The target is an ACT domain-containing protein, and the sequence used here may represent just one of its domains.

Target sequence: MTPLPEAAITVSAVRPLDTLLRVAEEARLRRHVRVLTMSLQAMPTTGGSEIELHVQGGHRDVELLCARLRRLVDVRTVMAVPR

The starting design is an 81-residue minibinder: SLSINVQVDDPETGISIVINIGPKLLAEAPDPDDDLFEVSGRLVVRKNGKIIKEVLKATIVKGKDVFSAAVDILRAFIKSL

Co-folded model of the target and the binder:
Amino acid sequence: MTPLPEAAITVSAVRPLDTLLRVAEEARLRRHVRVLTMSLQAMPTTGGSEIELHVQGGHRDVELLCARLRRLVDVRTVMAVPR
Amino acid sequence: SLSINVQVDDPETGISIVINIGPKLLAEAPDPDDDLFEVSGRLVVRKNGKIIKEVLKATIVKGKDVFSAAVDILRAFIKSL
């Protein structure tokens, strides 16, 4: 388990509270990804909302989570950046 | 170290949610994942600058379950809206 890499996952979405809950539920199902923080902010410059997850997990496991998040309704984009 | 923070600020709807982990409750536990932590949250809804709704929730869980507890609190807050 130690040392696990960290990543920031940024999800652009519409309908932010319902989508936040769906993102959180999906992340909870991933046994090999640990969520450290999760936040939602309105993005006035883009007209949507941004959900940010800071996670610990291997690159493959993080990318599997991202693939699942991209399939959620109301999710526009998902990007992961290693930390 | 063990941490969790959920933060929502939606000025269009006036909704603010904060969910945090408190300090460990069992000073002598060898593994933080087996220690007990309080996970607590606050939902606030504001309209015209005034608080029109406030909900507080808390639960005590093992460190390994703090994110799951945060999700349960988040779901309860959203359901209450």

The site on the target has two adjoining parts. A strand running from V35 to M43 offers backbone groups for hydrogen bonding, with P44 and T45 just beyond it. Alongside, a helix presents nonpolar L17, L20, L21, A24 and A27 and charged E25 and R28. The starting binder pairs its first strand with the target strand and lays its own helix against the target helix.

All structures and binding effects described here come from computation, and none has been measured in a laboratory. Each round makes substitutions in the baseline, the best design so far, and is judged against it.

Round 1 makes V71L in the binder helix, where valine rests against target A24, E25 and R28. Computed binding goes down sharply, and valine stays. Leucine keeps A24 and R28 but loses E25, while target R28 loses its salt bridge to binder D72 and its hydrogen bond to the backbone of binder S68. Compact valine probably fits between the helices in a way that leucine cannot copy.

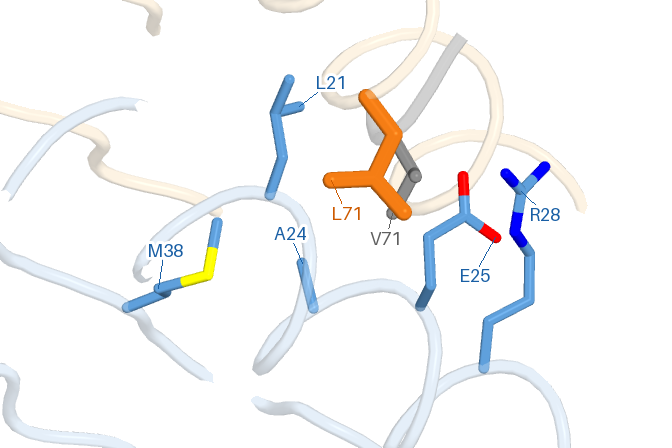
V71L, with the old side chain gray, the new one orange, and target L21, A24, E25, R28 and M38 blue. These views use one predicted model apiece and draw its polar contacts as dashes; only those that persist from model to model count as bonds in the text.

Round 2 tries D10N/L74Y. Binder D10, on the first strand, only grazes target P16, while helix residue L74 sits against target L20 and L21. The variant ranks far lower and is dropped. It cannot be placed reliably on the target, so there are no new contacts to read. A bulky, hydroxyl-bearing tyrosine may suit that leucine patch poorly, though D10N could also contribute.

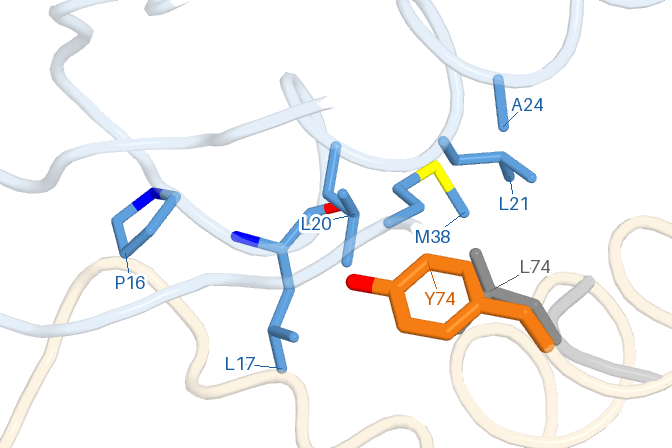
L74Y laid onto the earlier design's pose, near target L17, L20, L21 and A24.

Round 3 changes two binder loop residues with L2Y/P11A. L2 lightly brushes target R34, and P11 does the same with target A42. The pair comes out ahead in the prediction and becomes the baseline. Y2 lies against R34, and A11 has no consistent partner. Binder S1 gains a backbone hydrogen bond to R34 as binder D33 loses its salt bridge there, and binder I4 reaches target L36. Either added packing or a more flexible loop could be responsible.

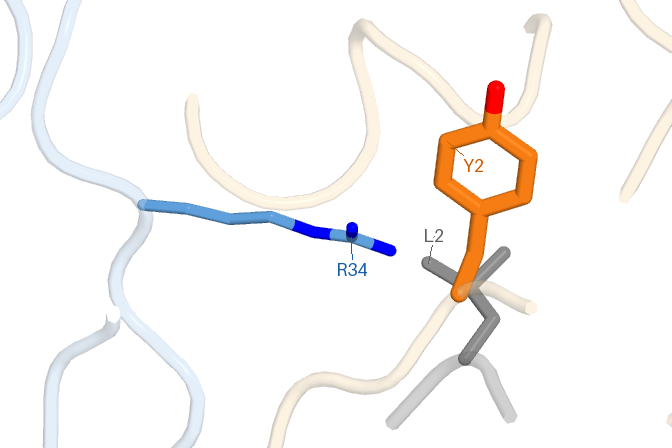
L2Y beside target R34.

Round 4 tests K79R at a binder helix position with no lasting target contact. Computed binding is essentially unchanged, so lysine remains. Arginine finds no partner either, presumably because the position is too far from the target.

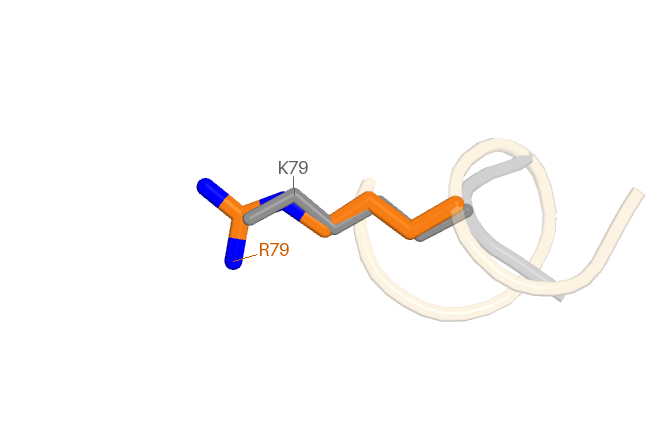
K79R, with no target residue close enough to draw.

Round 5 places S3P/V8L in the binder's first strand. S3 skims target V35 and L36, and V8 leans on target L40. The modelled interface deteriorates greatly, and neither is kept. L8 adds target L17 and the binder D33 salt bridge returns, but binder S1 and I4 lose their hold on target R34, V35 and L36. Proline lacks a backbone NH and often disrupts strands, making it a plausible but unproven cause.

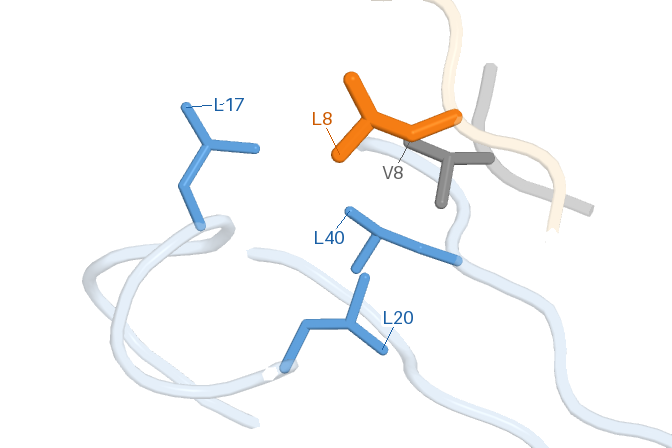
V8L among target L17, L20 and L40.

Round 6 applies I4V/D9N to the same strand. Binder I4 contacts target V35 and L36, and D9 pairs its backbone with target L40. The variant ranks about level, and the baseline stands. The shorter V4 hardly reaches L36, while N9 adds backbone pairing with target A42. A loss and a gain may cancel, or both may matter little.

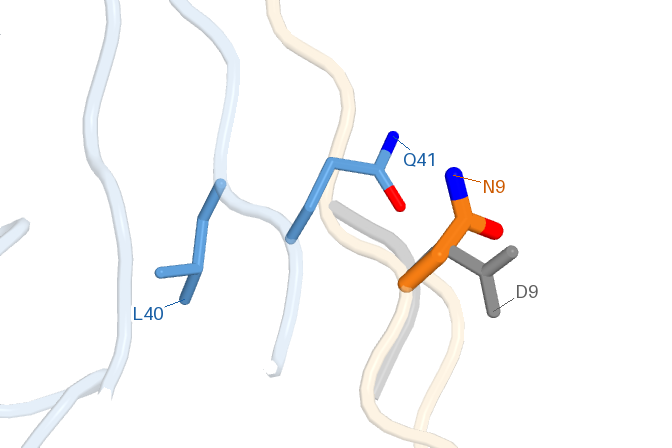
D9N alongside target L40 and Q41.

Round 7 introduces F67W/V71W in the binder helix. F67 bridges the target's helix and strand through A24, A27, R28, V35 and M38, and V71 meets target A24, E25 and R28. The pair is expected to hurt and is set aside. The tryptophans retain most of those partners, but the binder shifts and its first residues rearrange along the target strand. The larger rings probably require a less favorable placement.

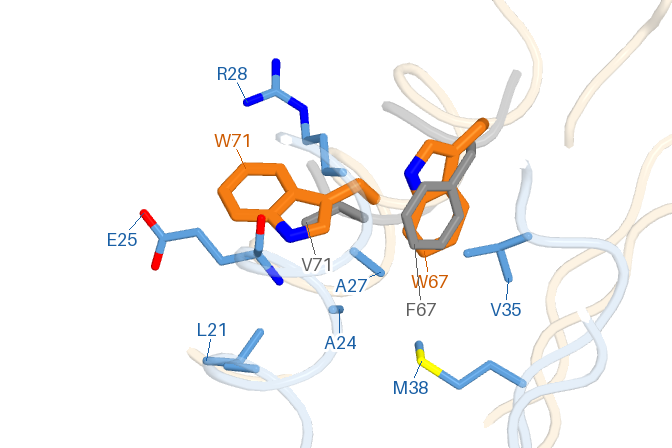
F67W/V71W with target A24, E25, A27, R28, V35 and M38.

Round 8 returns to the binder strand with N5W/V8E. N5 pairs its backbone with target L36 and M38 and touches T37, while V8 contacts target L40. This design comes out behind in the prediction and is discarded. The binder moves, with W5 pairing with target M38 and L40 and E8 lying against target L17 and A42. Placing a charge by nonpolar residues may be costly, although the tryptophan's effect cannot be separated.

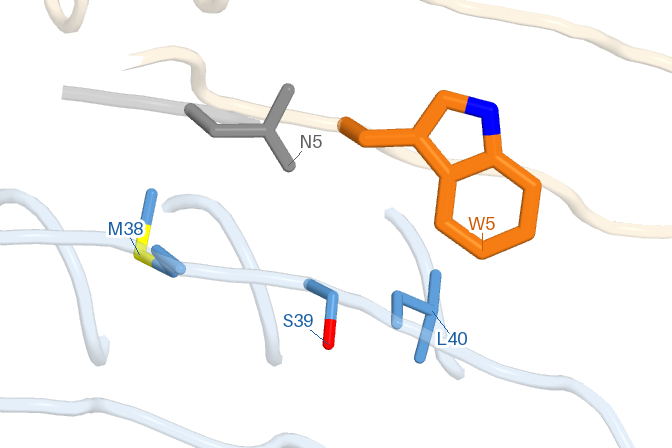
N5W near target M38, S39 and L40, with the old binder laid onto the new pose.

Round 9 makes F67N/L74G in the binder helix, replacing the ring that spans the target's helix and strand and the leucine that covers target L20 and L21. Computed binding goes down steeply, leaving the baseline in place. N67 holds no stable contact, G74 scarcely reaches L21, and the binder shifts. Lost hydrophobic burial is the likely reason, and glycine may also loosen the helix.

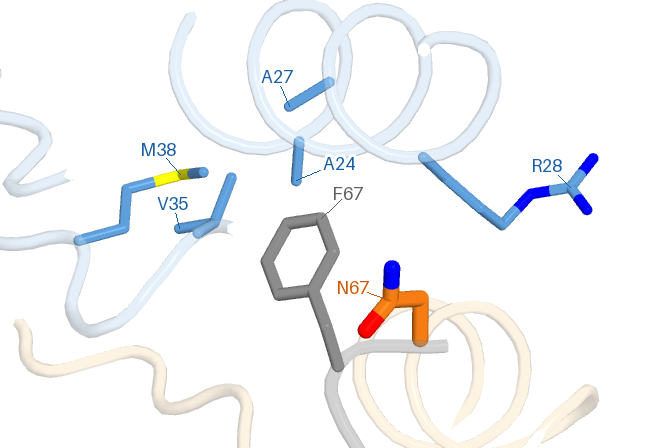
F67N facing target A24, A27, R28, V35 and M38.

Round 10 tries Y2L, restoring the original loop residue where binder tyrosine lies against target R34. The modelled interface improves, and this becomes the baseline. L2 now contacts target V35, and the strands change register, meaning that different residues face each other. Binder S3 pairs with target M38, binder N5 adds pairing with target L40, and binder I4 trades target V35 and L36 for M38. Leucine seems to suit this alignment. The design now differs from the start only by P11A, so that substitution is expected to help on its own, perhaps by freeing the backbone.

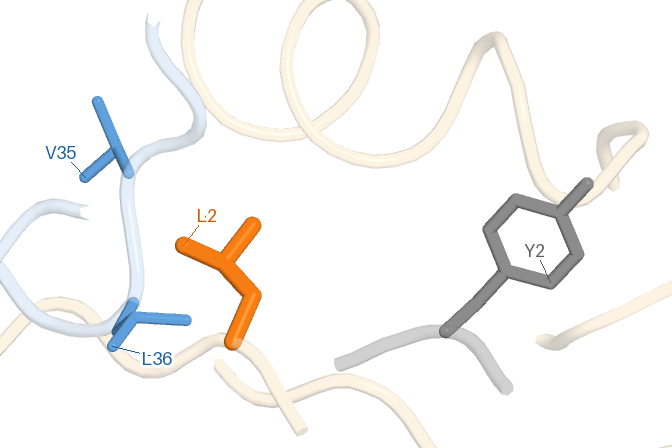
Y2L by target V35 and L36, with the old binder laid onto the new pose.

Round 11 combines N5D/P23A. Binder N5 pairs with the backbone of target M38 and L40, while P23, on the binder's second strand, has no regular target contact. The variant ranks higher, and both substitutions are carried forward. D5 keeps the same pairing and A23 remains uninvolved, so the contacts do not explain the gain. Removing a strand proline might steady the binder's fold.

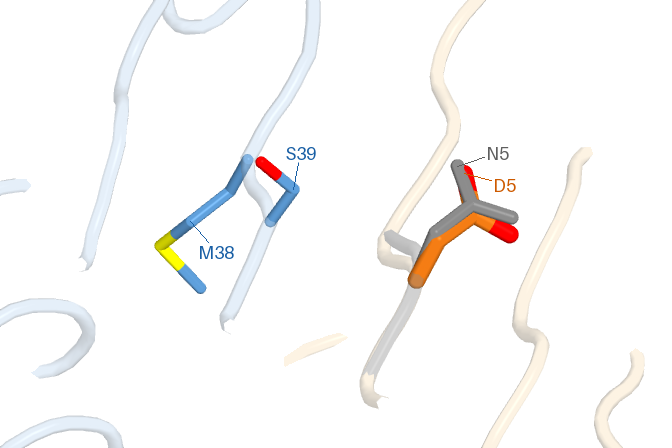
N5D next to target M38 and S39.

Round 12 tests V6L, at a binder strand position that rests on target L40. The substitution is expected to hurt, so valine is retained. Leucine keeps L40 and also reaches target L17 and L20. Touching more residues need not mean fitting better, and the longer side chain may crowd this space.

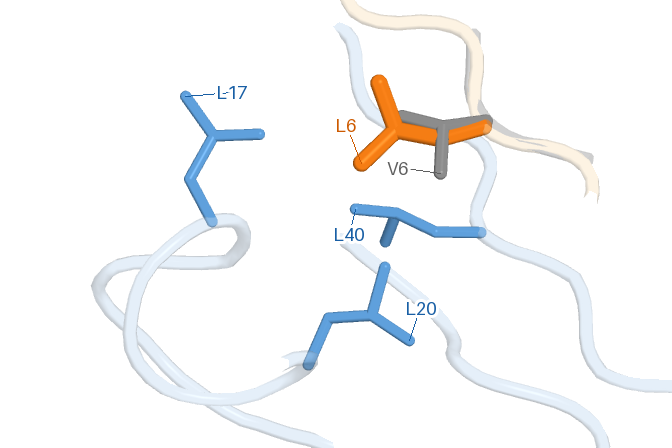
V6L among target L17, L20 and L40.

Round 13 makes Q7M/R75H. Binder Q7 pairs with the backbone of target L40 and A42 and touches Q41. On the binder helix, R75 contacts target L21 and forms a salt bridge with E25, but sits near the target's similarly charged R28. The prediction is about even, and the baseline holds. M7 preserves the pairing, H75 keeps only L21, and binder I78 gains L21. Losing an attraction may be offset by removing a repulsion.

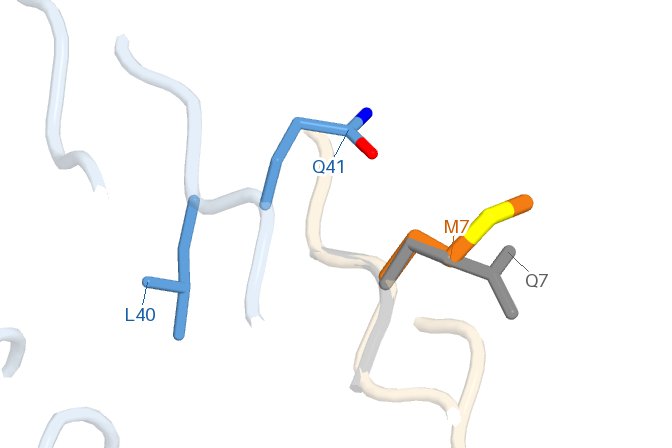
Q7M alongside target L40 and Q41.

Round 14 tries A11F/D72E. Binder loop residue A11 just brushes target T45, and helix residue D72 forms a salt bridge with target R28. Computed binding hardly moves, and neither is adopted. F11 meets target M43, E72 keeps the bridge, and binder F67 gains target A24, but binder S68 loses its hydrogen bonding to R28. Added packing may balance the polar loss.

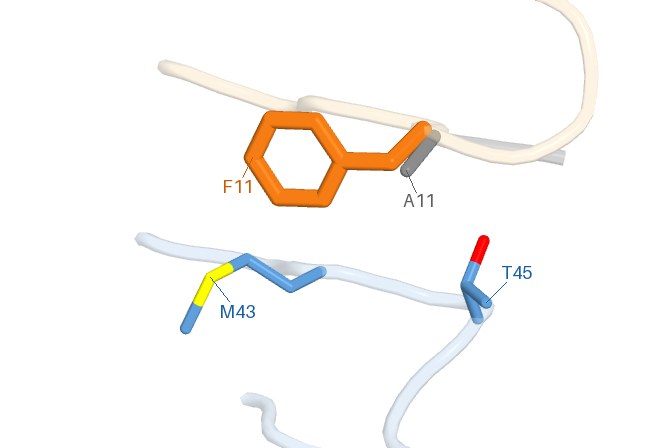
A11F near target M43 and T45.

Round 15 applies D72L/R75A, replacing the binder helix residues that form salt bridges with target R28 and E25. The variant ranks about the same and is not carried forward. L72 has no persistent partner, A75 still touches target L21, and binder S68 exchanges hydrogen bonding for packing against R28. These bridges appear to add little, perhaps because water competes for exposed charges.

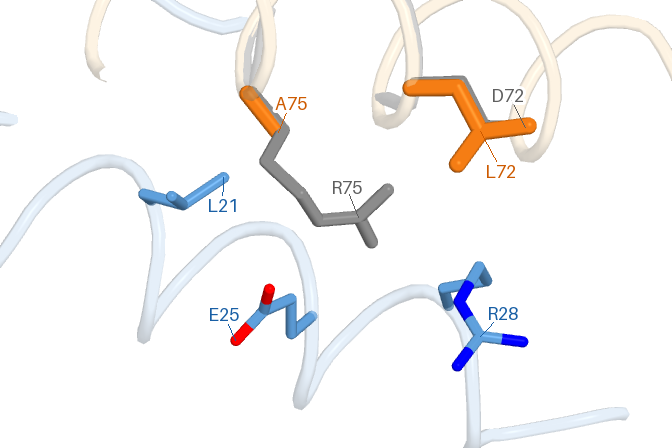
D72L/R75A opposite target L21, E25 and R28.

Round 16 introduces D10F/R75Q. Binder D10 makes glancing contact with target P44 and T45, and R75 again lies by target L21, E25 and R28. The pair is expected neither to help nor to hurt, so the baseline stays. F10 settles against P44, while Q75 retains only L21. Every residue tried at binder position 75 preserves that contact, which may explain its tolerance.

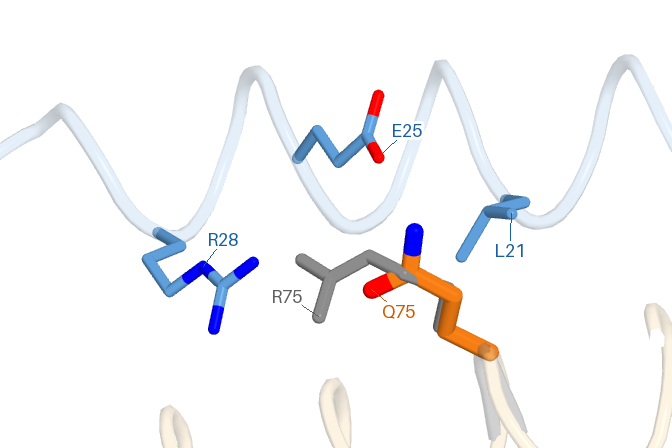
R75Q with target L21, E25 and R28.

Round 17 makes V8A, where the binder strand contacts target L17, A42 and P44. The design comes out level in the prediction, and valine remains. Alanine keeps only a faint touch on A42, suggesting that this side chain's packing contributes little in the present alignment.

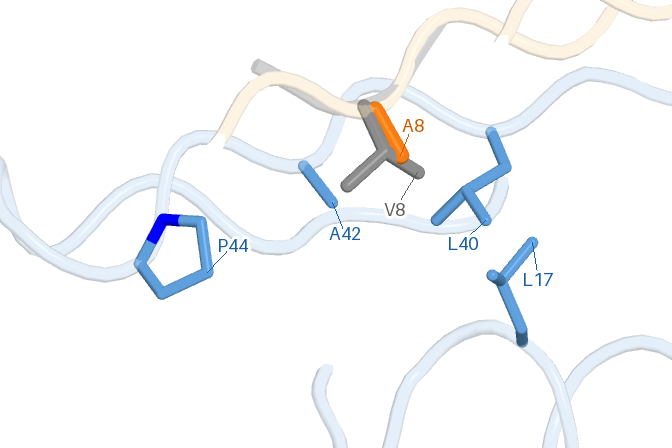
V8A near target L17, L40, A42 and P44.

The best design overall is the baseline from round 11, which carries N5D/P11A/P23A relative to the start. It ranks far higher than the starting design, and its interface is predicted with confidence.

Final sequence: SLSIDVQVDDAETGISIVINIGAKLLAEAPDPDDDLFEVSGRLVVRKNGKIIKEVLKATIVKGKDVFSAAVDILRAFIKSL

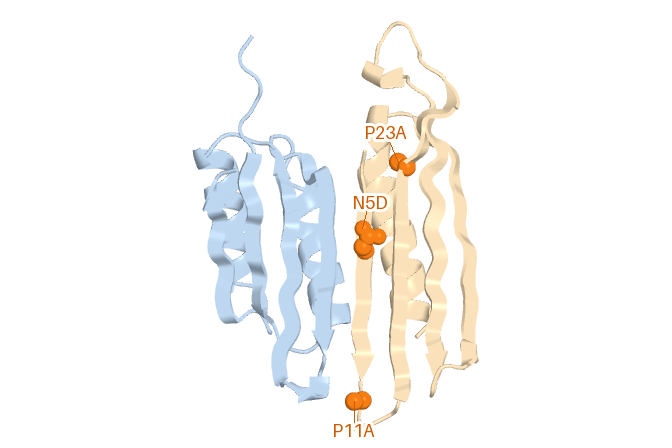
The final complex, with the target pale blue, the binder pale orange, and side chains that differ from the start as orange spheres.

For this target, the predictions favor a binder strand whose residues 3, 5, 7 and 9 pair through their backbones with target L36, M38, L40 and A42. Between them, modest nonpolar side chains supply the packing: binder L2 on target V35, I4 on M38 and V6 on L40. Leucine is preferred to tyrosine at binder position 2 and valine to leucine at 6, while 8 tolerates alanine. Alanine is favored over proline at 11. Keeping proline out of the strands also looks sensible, although that evidence comes from paired substitutions.

On the binder helix, the predictions favor keeping phenylalanine at 67 to span the target's helix and strand, compact valine at 71 against target A24 and R28, and leucine at 74 against target L20 and L21. Variants that enlarge or strip this hydrophobic face all rank lower, so both moves are best avoided, though only position 71 is tested alone. The charges at binder positions 72 and 75 appear replaceable, and aromatic rings at 10 or 11 bring no evident gain. Predicted binding seems to depend chiefly on well-aligned strands and a closely fitted nonpolar face.